A phenylalanine in the C-terminal tail stands out at this site, beside a hydrophobic patch rimmed by charged side chains. The target is a DUF1488 domain-containing protein from Hyphomicrobiales, and the binder is a nanobody. All structures and binding effects here are computed, not measured.

Target: MKLEAIETNYTDVLDGVAFSMGCAGMRVVVIVTNEALVRMGLPMEDARRDPFLKEHLPLWQEIASAKFERGNYENRGSRVRILPRDLALVQFSRAS

Starting nanobody: QVQLQESGGGLVQAGGSLRLSCAASGSTYRIPWFGWYRQAPGKEREQVAGILGLLTTNYADSVKGRFTISRDNDTVYLQMNSLKPEDTAVYYCAAMTPRSLVRRGKPDYWGQGTQVTVSS

Numbering is sequential along each chain. Each design is built on and compared with the best so far, called the reference, which is initially the starting nanobody.

## Design 1: positions 52, 53 and 101

With Leu52 to Val, Gly53 to Arg and Leu101 to Val, the nanobody is predicted to bind far worse. No reliable pose emerges. In CDR2, Leu52 normally rests against target Met40, Leu87, Val90 and Phe92, so shortening it or crowding its neighbour may spoil that fit, though the edits cannot be separated here.

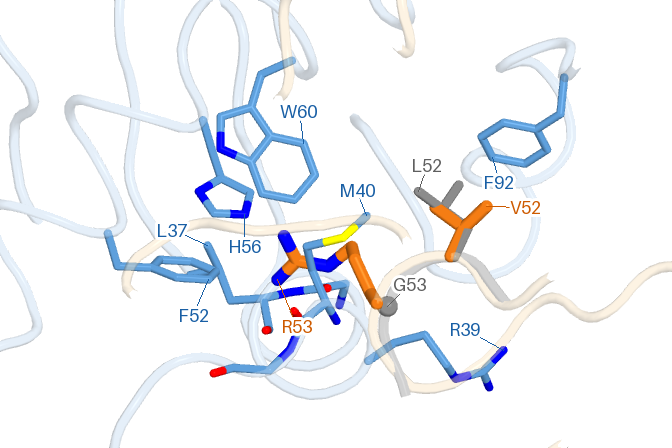
Leu52 to Val and Gly53 to Arg overlaid on the reference pose, with old side chains gray, new ones orange and target residues, including Met40 and Phe92, blue. Dashes in these pictures mark polar contacts in a single prediction; the text counts only contacts that most of the models share.

## Design 2: position 30

Arg30 to Asn has a strongly negative predicted effect, leaving the binding mode uncertain. This CDR1 arginine hydrogen-bonds to the backbone of target Gly41 and lies against target Phe52. Asparagine is probably too short to do the same.

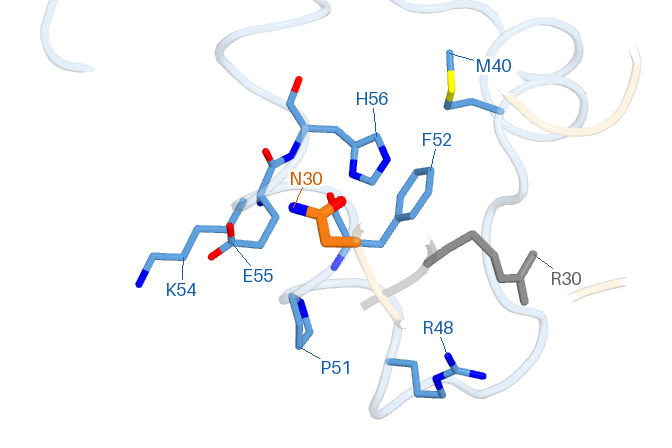
Arg30 to Asn overlaid on the reference pose, near target Phe52, Glu55 and His56.

## Design 3: position 101

Leu101 to Val improves the modelled interface greatly and becomes the reference. This CDR3 residue leaves target Phe92 for Leu59 and gains a backbone hydrogen bond to target Arg94. Binder Trp33 also switches to that arginine, and framework Tyr37 engages target Arg94 and Ser96. The smaller side chain may let the target's tail settle differently.

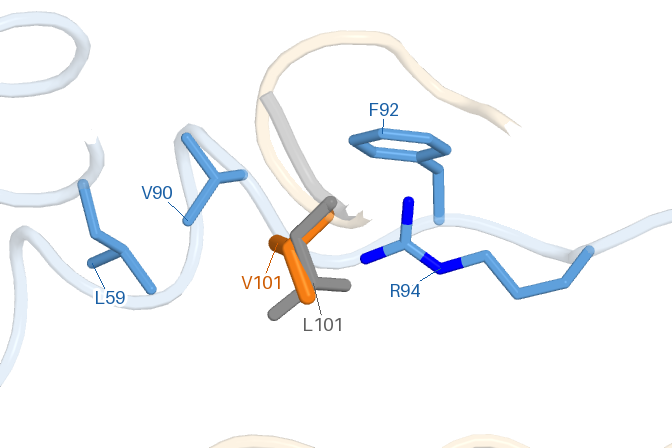
Leu101 to Val among target Leu59, Val90, Phe92 and Arg94.

## Design 4: positions 101 and 102

Val101 to Met with Val102 to Leu is much less likely to bind, by the model, which cannot place it confidently. Both valines contact target Leu59, and Val102 also meets target Pro58 and Glu62. Longer side chains may not fit against this helix.

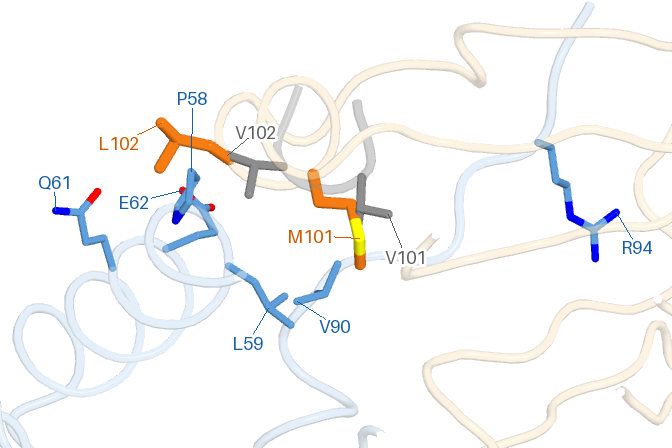
Val101 to Met and Val102 to Leu near target Pro58, Leu59 and Glu62.

## Design 5: position 55

Leu55 to Asp leaves predicted binding about the same and is not kept. The CDR2 aspartate retains contact with target Arg39 and adds a salt bridge, but binder Val101 loses its hydrogen bond to target Arg94. Gain and loss may cancel.

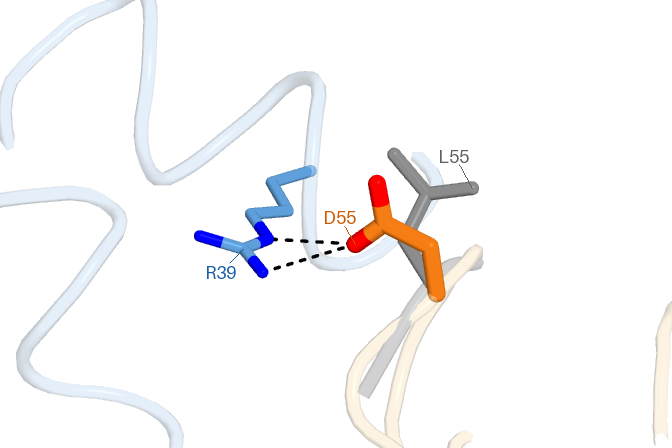
Leu55 to Asp beside target Arg39.

## Design 6: positions 30 and 107

After Arg30 to Phe and Pro107 to Trp, the modelled interface deteriorates sharply, with no dependable pose. Phenylalanine cannot supply arginine's side-chain hydrogen bond to target Gly41. Pro107 in CDR3 only grazes target Ala95 and Ser96, where tryptophan could crowd the tail.

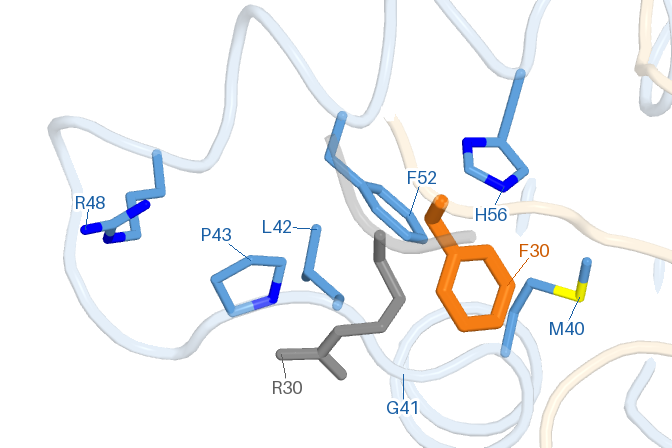
Arg30 to Phe near target Gly41, Arg48 and Phe52.

## Design 7: position 53

Gly53 to Tyr is predicted to bind far worse and yields no convincing complex. The glycine hardly touches target Arg39 and Met40, so its value probably lies in letting CDR2 turn tightly and approach closely.

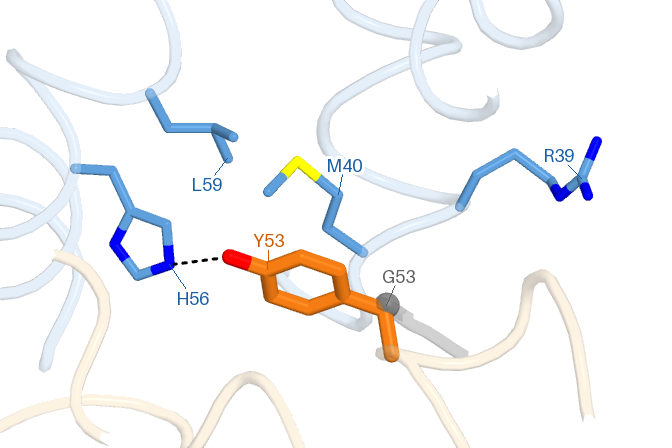
Gly53 to Tyr near target Arg39, Met40, His56 and Leu59.

## Design 8: position 33

For Trp33 to Leu, the predicted effect is strongly negative. This CDR1 position trades target Arg94 for Phe92, while framework Tyr37 and Gln47 lose hydrogen bonds to that arginine's backbone. The tail seems less well held, despite new packing around its phenylalanine.

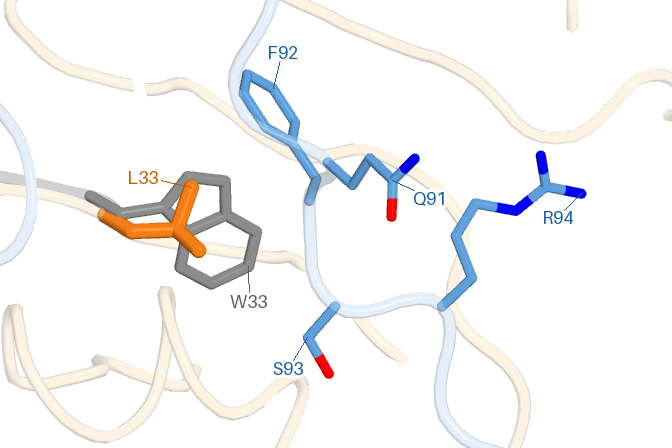
Trp33 to Leu beside target Gln91, Phe92, Ser93 and Arg94.

## Design 9: positions 30 and 104

Arg30 to Leu with Arg104 to Trp makes binding much less likely, by the model. No trustworthy pose remains. Leucine lacks the polar tip that reaches target Gly41, and tryptophan may disturb the contact between CDR3 and target Phe92. Either could contribute.

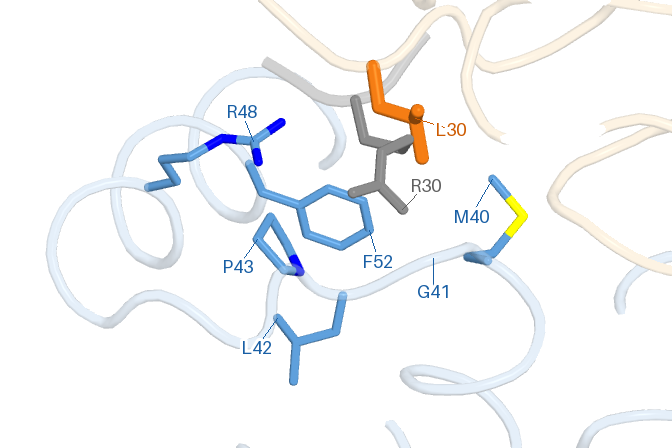
Arg30 to Leu near target Gly41, Arg48 and Phe52.

## Design 10: positions 50, 52 and 54

Gly50 to Glu, Leu52 to Arg and Leu54 to Pro together have a large negative predicted effect, and the pose is unresolved. Arginine brings charge toward hydrophobic target Met40, Leu87 and Val90. Proline may also distort the backbone pairing between binder position 54 and target Arg39.

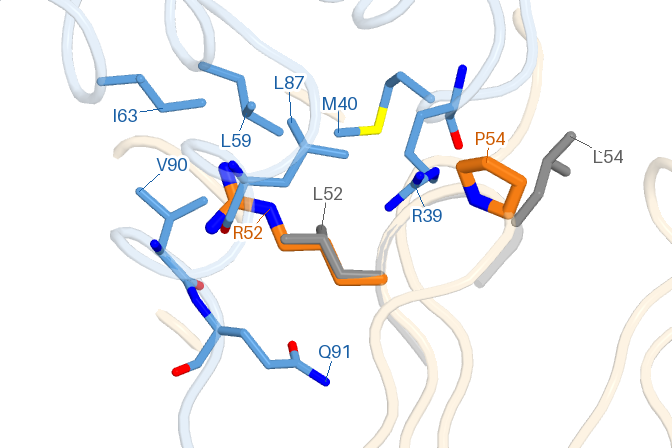
Leu52 to Arg and Leu54 to Pro overlaid on the reference pose, near target Arg39, Met40 and Leu87.

## Design 11: position 58

Asn58 to Gln is predicted to bind worse. The longer CDR2 amide exchanges a hydrogen bond to target Gln91 for contact with Phe92. Binder Trp33 and Tyr37 both release target Arg94, suggesting that the extra length unsettles the tail.

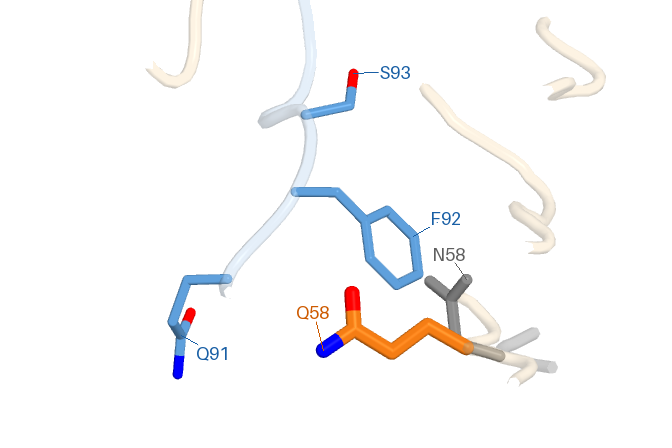
Asn58 to Gln beside target Gln91, Phe92 and Ser93.

## Design 12: position 101

With Val101 to Thr, the modelled interface deteriorates severely and the placement becomes unreliable. Threonine has nearly valine's shape but swaps a methyl for a hydroxyl, which probably suits hydrophobic target Leu59 poorly.

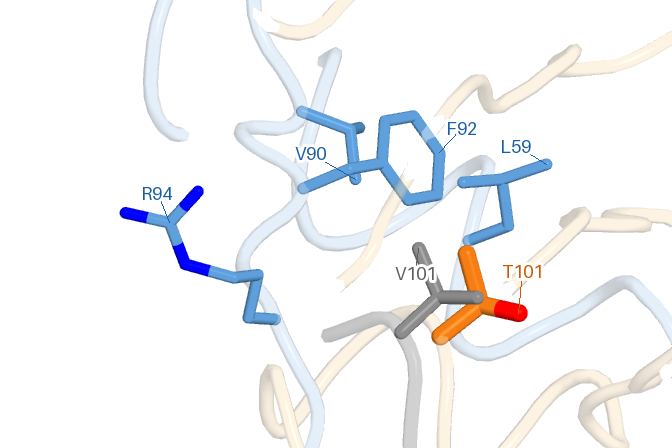
Val101 to Thr among target Leu59, Val90, Phe92 and Arg94.

## Design 13: positions 33, 55 and 56

Trp33 to Thr, Leu55 to Ala and Thr56 to Val have a positive predicted effect, and all three enter the reference. Val56 gives up target Gln91 for Leu87 and Phe92, and binder Thr33 and Leu52 join it around that ring. Ala55 scarcely reaches target Arg39, while binder Arg30 moves from target Gly41 to a salt bridge with Glu55. The hydrophobic cluster is a plausible cause, but no edit is isolated.

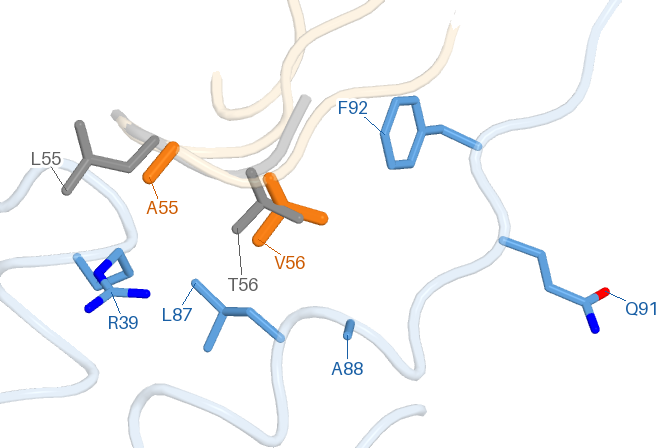
Thr56 to Val and Leu55 to Ala near target Arg39, Leu87 and Phe92.

## Design 14: positions 50, 53 and 59

The combination of Gly50 to Asp, Gly53 to Trp and Tyr59 to Arg is predicted to bind far worse. Trp53 reaches target Met40, Phe52, His56 and Leu59, but the nanobody shifts. Neither new charged residue makes a lasting contact, and position 59 loses its backbone hydrogen bond to target Arg94. The added packing apparently cannot make up for the disruption.

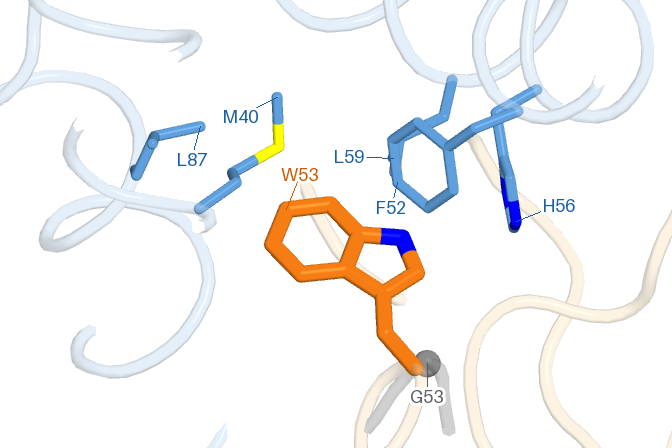
Gly53 to Trp near target Met40, Phe52 and His56, with the old binder overlaid on the new pose.

## Design 15: position 55

Ala55 to Asp is less likely to bind, by the model. It forms a salt bridge with target Arg39, but binder Arg30 loses its own with target Glu55 and ends up near the like charge of target Arg48. That exchange may cost more than it gains.

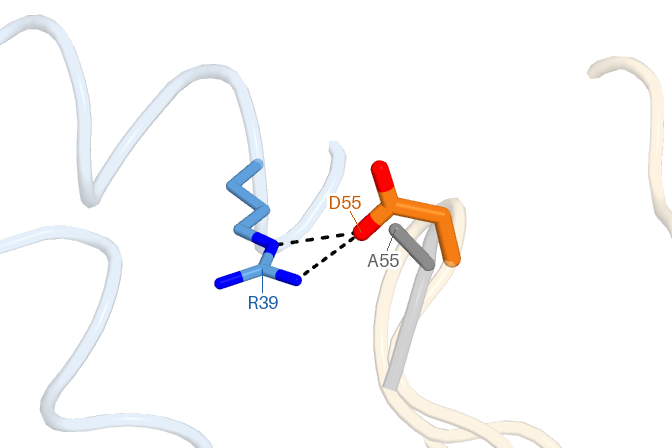
Ala55 to Asp beside target Arg39.

## Design 16: positions 30, 51 and 52

Arg30 to Gly, Ile51 to Leu and Leu52 to Tyr give a strongly negative predicted effect, without a credible pose. Glycine removes the bridge to target Glu55, and tyrosine may overfill the patch around target Met40 and Leu87. Ile51 only brushes target Phe92, so its share is unclear.

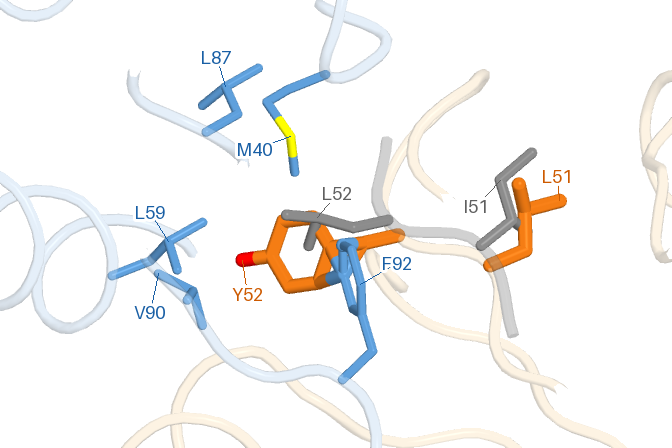
Leu52 to Tyr and Ile51 to Leu near target Met40, Leu87 and Phe92.

## Design 17: positions 29 and 105

Following Tyr29 to Ser and Gly105 to Ala, the modelled interface deteriorates greatly. Serine loses the ring's packing against target Arg48, Pro51 and Phe52, the pose moves, and binder Arg30 loses its salt bridge. Ala105 merely skims target Ser93, making the missing ring the likelier, though unproven, cause.

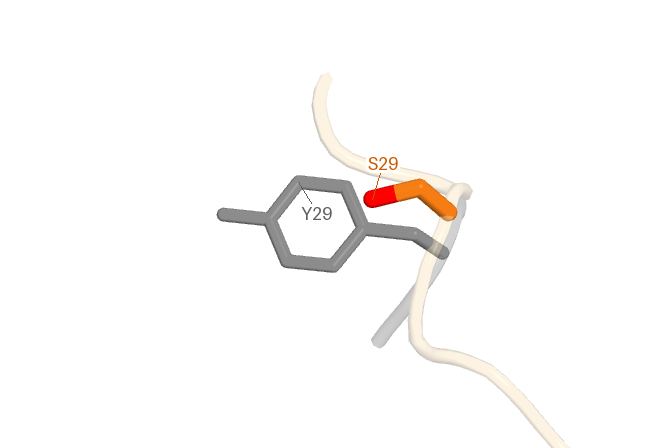
Tyr29 to Ser, with the old binder overlaid on the new pose and no target residue close enough to draw.

## Design 18: positions 32 and 55

Pro32 to Ala with Ala55 to Asp is predicted to bind better and becomes the reference. Position 32 gives up contact with target Leu59, while binder Gly26 and Thr28 gain hydrogen bonds to target Arg48. Asp55 pairs with target Arg39, and this time binder Arg30 keeps its bridge. Since Asp55 alone fares worse in design 15, Ala32 makes the difference, perhaps by letting CDR1 relax.

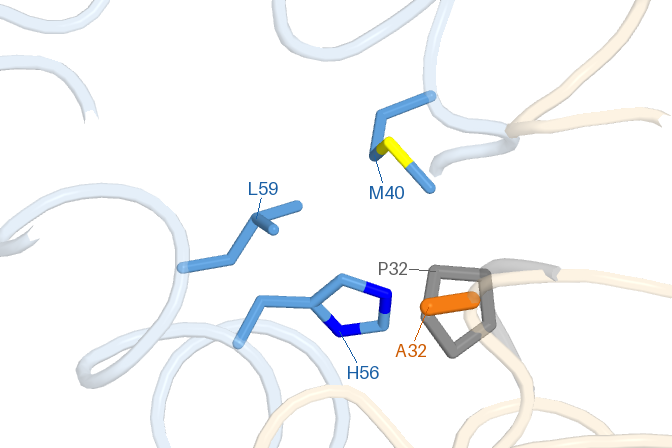
Pro32 to Ala near target Met40, His56 and Leu59.

## Design 19: position 29

Tyr29 to Phe has a negative predicted effect and is not kept. The ring still meets target Pro51 and Phe52 but exchanges Arg48 for Glu55. The hydroxyl may help orient it toward the arginine.

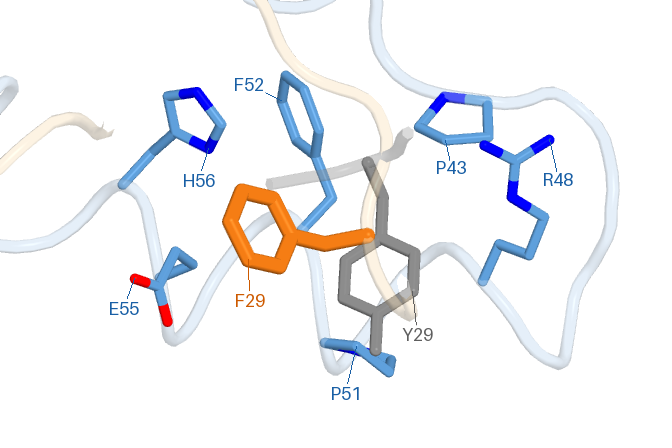
Tyr29 to Phe among target Arg48, Pro51, Phe52 and Glu55.

## What the predictions favor

Design 18 is the overall best, with a confidently modelled interface and far better predicted binding than the start. It carries Pro32 to Ala, Trp33 to Thr, Leu55 to Asp, Thr56 to Val and Leu101 to Val.

Final nanobody: QVQLQESGGGLVQAGGSLRLSCAASGSTYRIATFGWYRQAPGKEREQVAGILGLDVTNYADSVKGRFTISRDNDTVYLQMNSLKPEDTAVYYCAAMTPRSVVRRGKPDYWGQGTQVTVSS

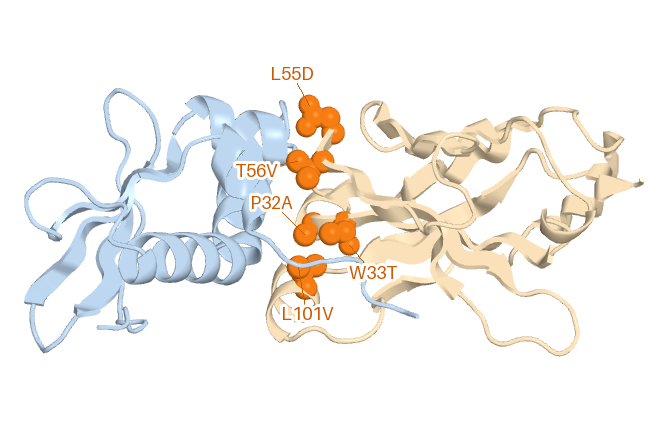
The final complex, with the target pale blue, the binder pale orange and side chains that differ from the start as orange spheres.

The predictions favor modest-sized side chains at the centre: binder Leu52, Val56 and Thr33 around target Phe92, and valines at 101 and 102 for the helix bearing target Leu59. At the rim, they favor binder Tyr29 against target Arg48, Pro51 and Phe52, and binder Arg30 paired with target Glu55. Binder Asn58 hydrogen-bonds to the tail, and the backbone of binder Leu54 holds target Arg39. Asp55 can pair with that arginine too, but appears in an improved design only alongside Ala32.

The model argues against bulk at binder Gly53, a polar or longer residue at 101, and replacing Arg30 or Tyr29. Changing Leu52 also looks risky, although it is tested only in combinations. Above all, the predictions disfavor buying a new contact at the expense of the overall pose.